# Nanobody substitutions against a Tolumonas antitoxin-domain protein

The surface covered by the nanobody was largely helical, with aromatic and methionine side chains lying among charged ones and a short loop trailing at the C-terminus. It belonged to the target, an antitoxin Xre/MbcA/ParS-like toxin-binding domain-containing protein from Tolumonas.

Target sequence: MKSLELRNYNKALQAATEFFEGDMETAELWMKEPASSLGGKCPVEMLSTEEGLHTVLEVISRMEDGSFQ

Starting nanobody (VHH, 125 residues): QVQLVESGGGLVQAGGSLRLSCAASGSVLSLIEVGWYRQAPGKQRELVAAIARKGRTYYADSVKGRFTISRGNAKNTVYLQMNSLSVEDTAVYYCAAAGVFGYGPGPLVSPYTYWGQGTQVTVSS

Structure prediction before any mutation:
């Protein structure tokens, strides 16, 4: 795993784990499961770029805010 | 796996109030958003209220000011307080919930994948 990908993985895992109230196991499952969106990628696939990390963090923010926002 | 069970429906006179409850069980940490839908006979199901994990709420225009959605603390329960009821509120009310696996990097689609069996609310004049 490249240094950038590892750094991005750790950032995304930390944010997801905080969302899941400390449940790292569920956070890791979420990061590896395909999204239900059209042709969606799983979060871990996004982490090779900074744009992909930003997208994953935005998804976590949307999970907090609700689909009606 | 999440199960949703509604309660609190029944017969009420116009102008009256009811409080619906939605109890969630199973993998409840995977829930993000809970909504109340209703469906009157011959009509399409409509979202009347929703509450996000962080506490933001949504209300349909037809119920604003009369209905209040709220979340119970540690009991994984969501309530819909319905005041000033009229005959137009008569419907089967469904609790629905979004799980985390409906959210991903792509465009958002409606994430409601868990549904209760529904509870009847009947408003008489």
């Amino acid at each position: 795993m490249k240094s950038l990908e590892l750094r991005n993985y750790n950032k995304a895992l930390q944010a997801a784990t905080e969302f899941f109230e400390g449940d790292m196991e569920t956070a890791e499952l979420w990061m590896k499961e395909p999204a239900s969106s059209l042709g969606g990628k799983c979060p871990v696939e996004m982490l090779s770029t900074e744009e992909g990390l930003h997208t994953v963090l935005e998804v976590i923010s949307r999970m907090e805010d609700g689909s009606f926002q | 796996q999440v199960q949703l069970v509604e309660s609190g429906g029944g017969l009420v006179q116009a102008g009256g109030s009811l409080r619906l409850s939605c109890a969630a069980s199973g993998s409840v940490l995977s829930l993000i958003e809970v909504g109340w839908y209703r469906q009157a006979p011959g009509k399409q199901r409509e979202l009347v209220a929703a509450i996000a994990r962080k506490g933001r709420t949504y209300y349909a225009d037809s119920v604003k000011g009369r209905f209040t959605i709220s979340r119970g603390n540690a009991k994984n329960t969501v309530y819909l307080q319905m005041n000033s009821l009229s005959v137009e509120d008569t419907a089967v009310y469904y609790c629905a919930a979004a799980g985390v696996f409906g959210y991903g990097p792509g465009p958002l689609v409606s994430p409601y994948t868990y549904w209760g069996q529904g509870t009847q609310v009947t408003v008489s004049s």

All structures and binding effects here were computed and would need confirming by experiment. Each candidate was made from the baseline, the best design so far, and compared with it. Numbering runs sequentially along each chain, without an antibody scheme. Substituted residues always belong to the binder.

## Candidate 1: Leu29 to Lys and Glu33 to Thr

In CDR1, Leu29 grazed target Phe20, Glu21 and Asp23. Glu33 lay against target Gly66, Ser67 and Phe68, hydrogen-bonding to Ser67. With both substitutions, the binder was predicted to bind about as strongly as before, and the baseline stayed.

Thr33 kept only the Phe68 contact, which suggested that the glutamate's hydrogen bonds were dispensable in this setting.

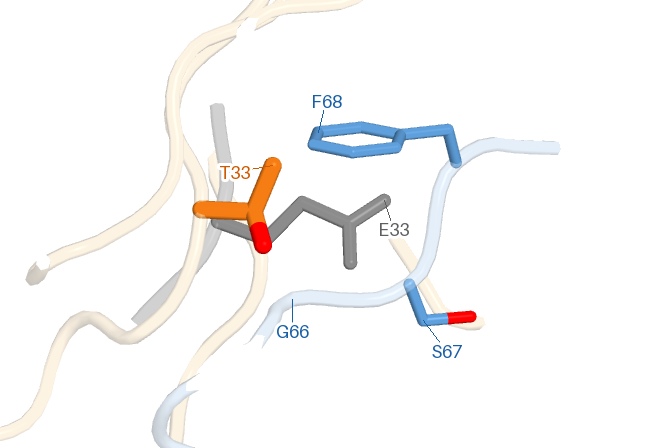
Glu33 to Thr beside target Gly66, Ser67 and Phe68, with the old side chain gray, the new one orange and target residues blue. Here and below, any dashes link polar atoms that lie close in one sampled model; some don't hold up in repeat predictions, and the text doesn't count them.

## Candidate 2: Phe101 to Gly

Phe101, in CDR3, rested on target Trp30 and Glu33. The glycine variant was expected to bind more strongly and became the baseline.

The pose shifted, and the Gly101 backbone hydrogen-bonded to target Ser37. Binder Ile32 and Arg53 reached target Phe20, although Arg53 lost its salt bridge to target Glu21. Removing the ring probably let the binder settle differently on the aromatic patch.

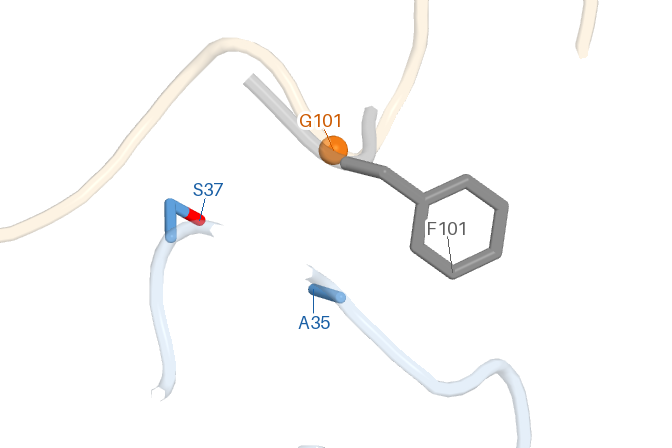
Phe101 to Gly near target Ala35 and Ser37, with the old binder laid onto the new pose.

## Candidate 3: Lys54 to Met and Pro105 to Gln

Lys54, in CDR2, touched target Phe19 and hydrogen-bonded to the Glu18 backbone. Pro105, in CDR3, met target Thr55. For this pair, the prediction was far looser binding.

No reliable pose emerged. Methionine cannot donate lysine's hydrogen bond and glutamine lacks proline's rigidity, but neither could be singled out.

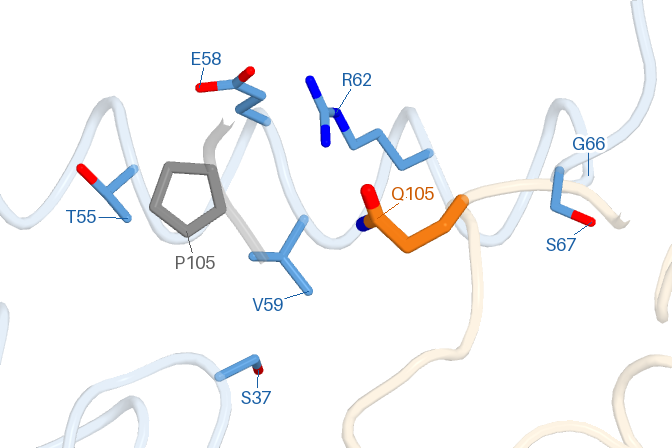
Pro105 to Gln, laid onto the earlier pose, near target Thr55, Glu58, Val59 and Arg62.

## Candidate 4: Pro105 to Leu

The proline against target Thr55 was now replaced alone. The change hurt predicted binding.

Leucine kept Thr55 and added target Glu58, Val59 and Arg62, with a backbone hydrogen bond to the last. However, binder Gly106 lost its own bond to Arg62, and binder Leu108 left target Ser67. Proline's ring may have held the loop in a shape worth more than the extra contacts.

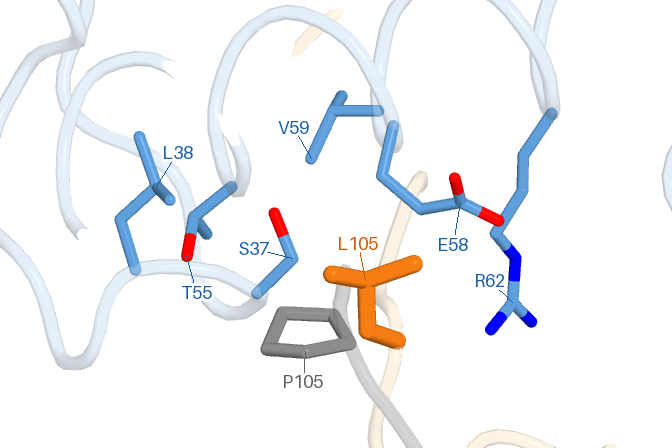
Pro105 to Leu among target Thr55, Glu58, Val59 and Arg62.

## Candidate 5: Ala52 to Ser and Thr57 to Ser

In CDR2, Ala52 sat against target Phe68, which Thr57 only brushed. Together, the serines pushed predicted binding downward.

Both contacts persisted, leaving the decline unexplained.

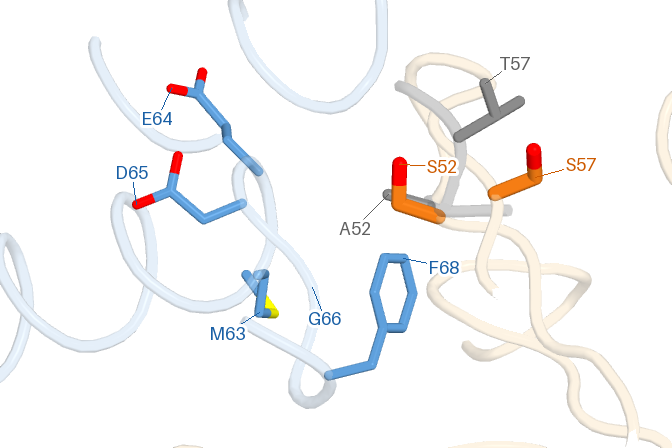
Ala52 to Ser and Thr57 to Ser near target Asp65, Gly66 and Phe68.

## Candidate 6: Glu33 to Lys

Glu33 still lay along target Gly66 to Phe68, hydrogen-bonded to Ser67. Given lysine there, the binder was predicted to bind far less strongly.

It could not be placed with confidence. Since threonine had been tolerated in candidate 1, lysine's length or positive charge was a likelier cause than lost hydrogen bonds.

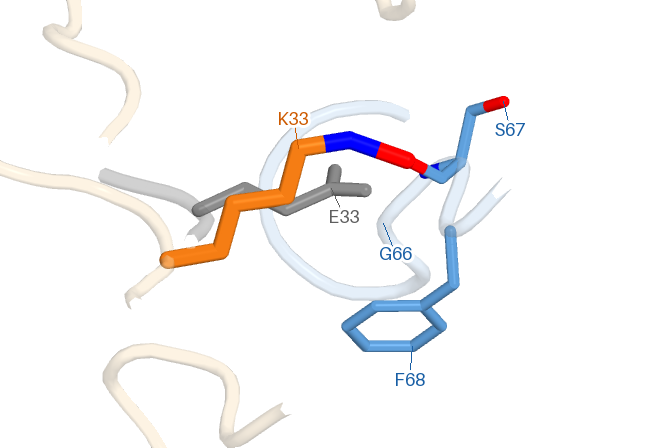
Glu33 to Lys beside target Gly66, Ser67 and Phe68.

## Candidate 7: Leu29 to Ile and Tyr103 to Pro

Leu29 touched target Trp30. Tyr103, in CDR3, covered target Arg62 and Met63 while its backbone bonded to Ser37. This variant was expected to bind more weakly than the baseline.

Ile29 merely skimmed target Thr26, and Pro103 touched only target Ser67. Neighbouring CDR3 contacts vanished too. Proline lacks a backbone NH and may have distorted the loop, though either substitution could have contributed.

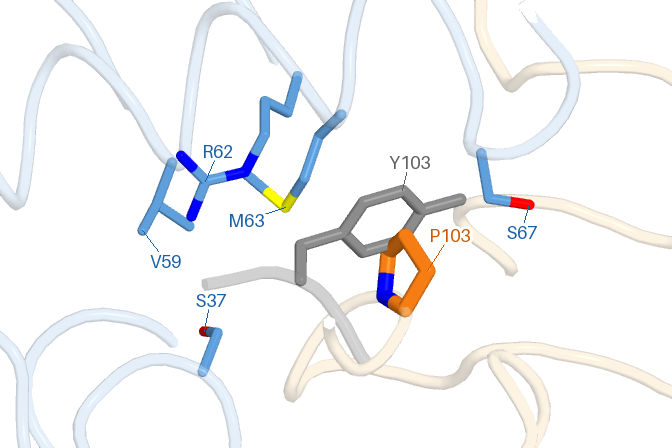
Tyr103 to Pro near target Ser37, Arg62, Met63 and Ser67.

## Candidate 8: Gly101 to Ser and Pro105 to Leu

Gly101 bonded through its backbone to target Ser37, and Pro105 rested on target Thr55. For these substitutions, modelled binding was looser.

Ser101 lost the hydrogen bond, while Leu105 kept the Thr55 contact. Leucine had already been unfavourable alone, so serine's share was uncertain.

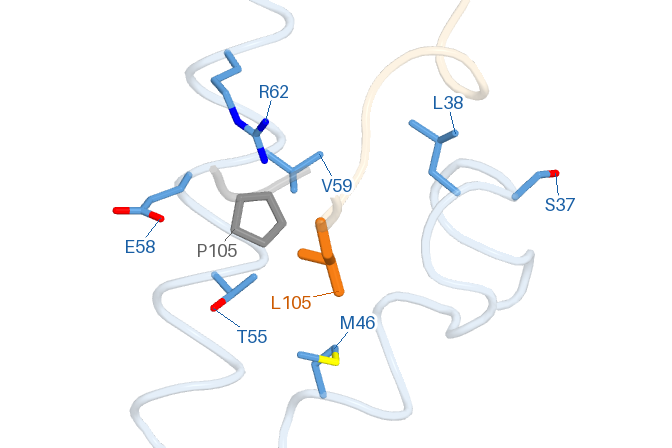
Pro105 to Leu near target Met46, Thr55 and Arg62.

## Candidate 9: Arg53 to Leu

Arg53, in CDR2, lay across target Phe19 and Phe20. The change to leucine greatly helped predicted binding and joined Gly101 in the baseline.

Leucine touched the same rings. The arginine had already lost its salt bridge, so a nonpolar replacement probably covered this patch without the cost of drawing a charge out of water.

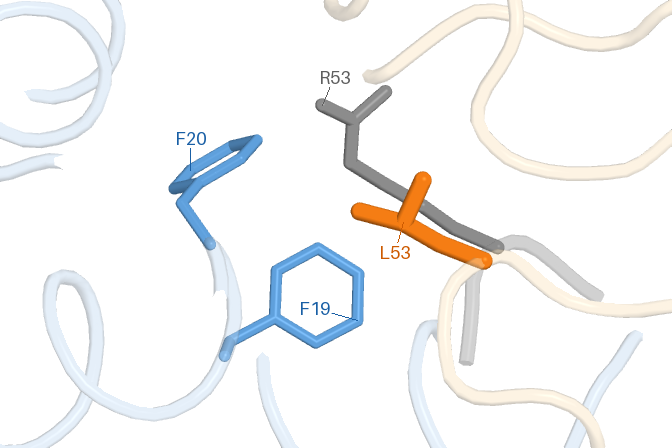
Arg53 to Leu against target Phe19 and Phe20.

## Candidate 10: Lys54 to Gln and Tyr58 to Lys

Lys54 now formed a salt bridge with target Glu64, besides its Glu18 and Phe19 contacts. Tyr58, also in CDR2, leaned on target Phe68. The pair drove computed binding sharply downward.

Gln54 retained only Phe19, Lys58 still met Phe68, and binder Arg56 lost a salt bridge to target Asp65. Both the lost polar bonds and the missing aromatic partner for Phe68 may have mattered.

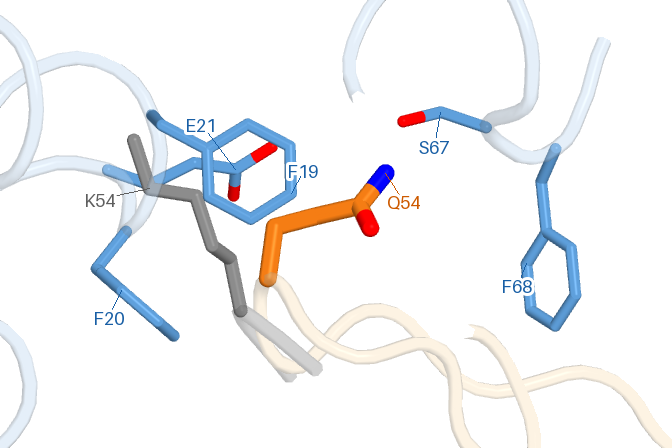
Lys54 to Gln near target Phe19, Phe20 and Glu21, with the old binder laid onto the new pose.

## Candidate 11: Arg56 to Asn and Tyr103 to Phe

Arg56, in CDR2, paired with target Asp65 and touched Phe68. Tyr103 contacted target Ser37, Arg62 and Met63. So edited, the binder was predicted to bind more strongly, and both substitutions entered the baseline.

Asn56 kept Phe68 and traded the salt bridge for a hydrogen bond to the Asp65 backbone. Phe103 preserved tyrosine's contacts and added target Ser67, while binder Leu108 moved from Ser67 to Arg62. Shedding a charge and a hydroxyl may have eased burial, but their effects were not separated.

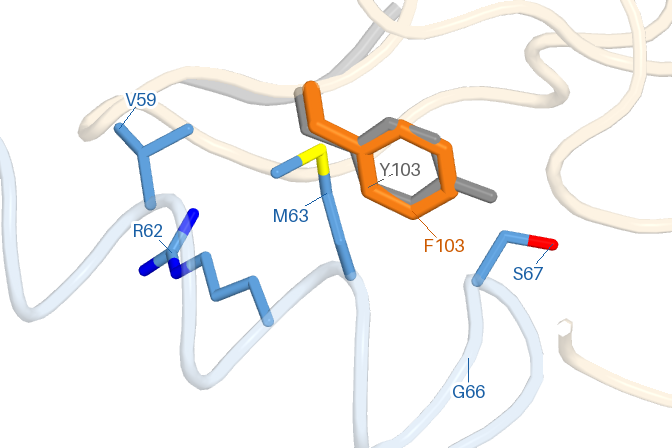
Tyr103 to Phe beside target Arg62, Met63 and Ser67.

## Candidate 12: Gly102 to Ser and Pro105 to Leu

Gly102, in CDR3, had no lasting target contact. Pro105 touched target Thr55 and now bonded through its backbone to Arg62. The variant was expected to show weaker binding.

Ser102 found no partner, and Leu105 touched only target Glu58, again suggesting a disturbed loop.

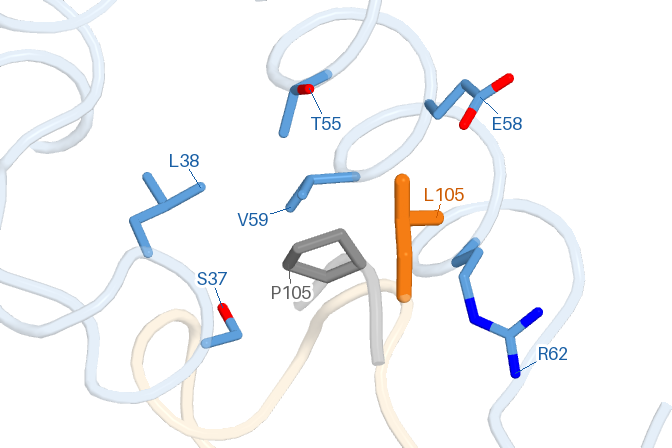
Pro105 to Leu near target Thr55, Glu58 and Arg62.

## Candidate 13: Gly99 to Asp

Gly99, in CDR3, made no consistent contact with the target. For aspartate, the prediction was much looser binding.

Asp99 made none either, but binder Val100 left target Met63, and the bond to target Ser37 passed from binder Phe103 to Gly101. The loop may have needed glycine's small size or flexibility.

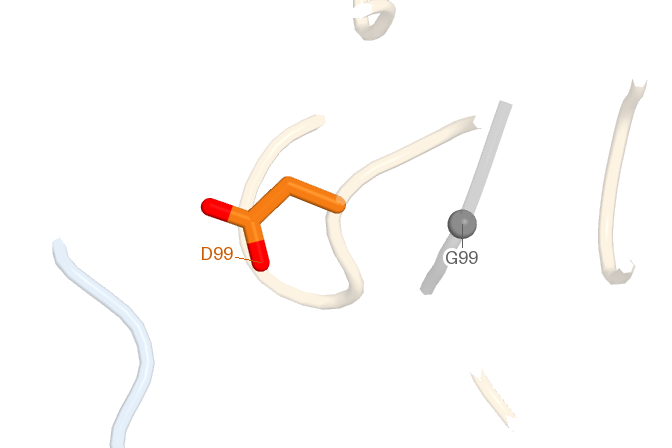
Gly99 to Asp, with no target residue close enough to draw.

## Candidate 14: Leu108 to Glu

Leu108, in CDR3, rested against target Arg62. The change to glutamate badly hurt predicted binding.

Despite their opposite charges, Glu108 formed no stable contact with Arg62, and binder Pro105 lost its bond to that arginine. Leucine had probably offered nonpolar packing that a carboxylate could not replace.

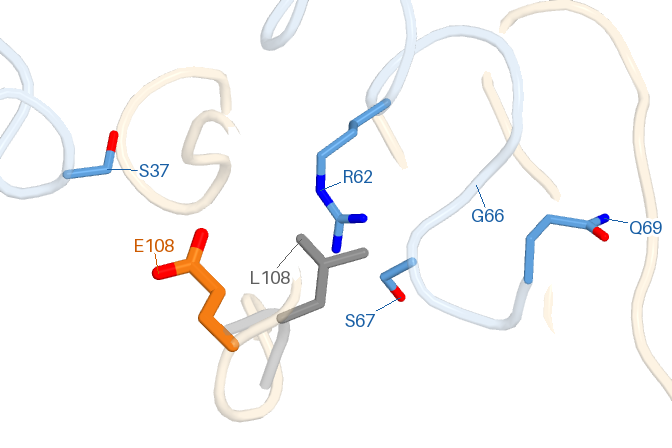
Leu108 to Glu near target Arg62, Gly66 and Ser67.

## Candidate 15: Pro105 to Leu

Pro105, contacting target Thr55 and Arg62, was replaced alone in the updated baseline. Leucine pushed modelled binding steeply downward.

Leu105 only grazed Arg62. Binder Leu53 lost target Phe20 and binder Val100 lost target Met63, suggesting that the disturbance spread across the interface.

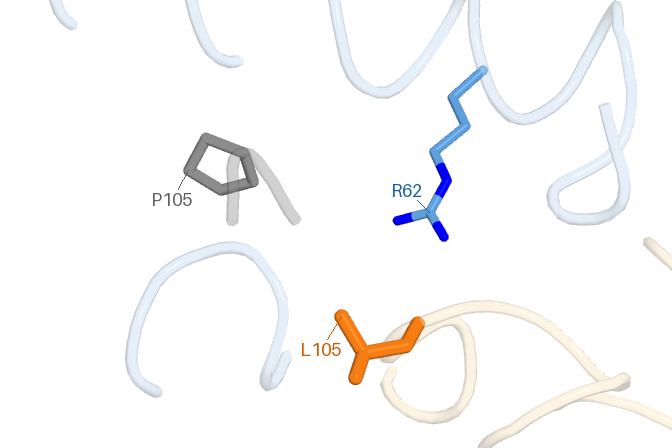
Pro105 to Leu near target Arg62, with the old binder laid onto the new pose.

## Candidate 16: Gly102 to Ser

Gly102 had no regular partner on the target. With serine there, the binder was predicted to bind about as strongly, and the baseline stayed.

Serine also stayed clear of the target. Its neutrality pointed to Leu105 as the likely liability in candidate 12.

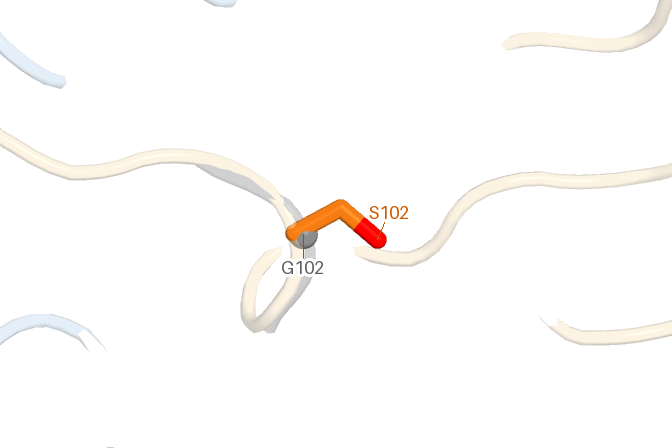
Gly102 to Ser, with no target residue near enough to show.

## Candidate 17: Leu29 to Ser and Pro105 to Leu

Binder Leu29 by now nestled among target Phe20, Thr26, Leu29 and Trp30, while Pro105 held target Thr55 and Arg62. This variant was expected to bind far more weakly.

No dependable pose was found. Serine would fill that hydrophobic site poorly, but Leu105 alone had caused a large predicted loss, so serine's cost remained unknown.

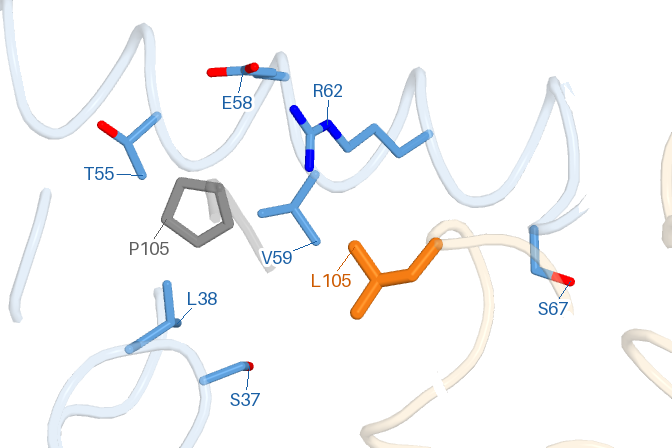
Pro105 to Leu, laid onto the earlier pose, near target Thr55, Val59 and Arg62.

## The resulting design and what the target wants

The best design was candidate 11, carrying Arg53 to Leu, Arg56 to Asn, Phe101 to Gly and Tyr103 to Phe. Its interface was modelled with confidence, and its predicted binding was far better than the start's.

Final sequence: QVQLVESGGGLVQAGGSLRLSCAASGSVLSLIEVGWYRQAPGKQRELVAAIALKGNTYYADSVKGRFTISRGNAKNTVYLQMNSLSVEDTAVYYCAAAGVGGFGPGPLVSPYTYWGQGTQVTVSS

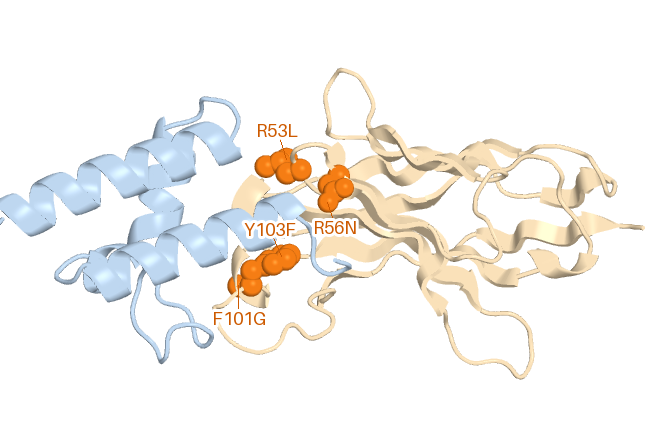
The final complex, with the target pale blue, the binder pale orange and side chains that differ from the start as orange spheres.

The predictions favoured nonpolar cover for target Phe19, Phe20, Trp30 and Met63, supplied by binder Leu29, Ile32, Leu53 and Val100, with the clearest evidence for Leu53. Along target Asp65 to Phe68, the preferred design combined hydrogen bonds from binder Glu33 and Asn56 with packing from Ala50 and Tyr58. Binder Lys54 bonded to the target Glu18 backbone.

In CDR3, the predictions favoured glycine at 99 and 101, an aromatic ring at 103, proline at 105 and leucine at 108, a loop that met target Arg62 with both packing and backbone hydrogen bonds. They disfavoured lysine at binder position 33, acidic residues at 99 or 108, and leucine at 105 even when it touched more of the target. The paired substitutions at 52 and 57, and at 54 and 58, were also disfavoured.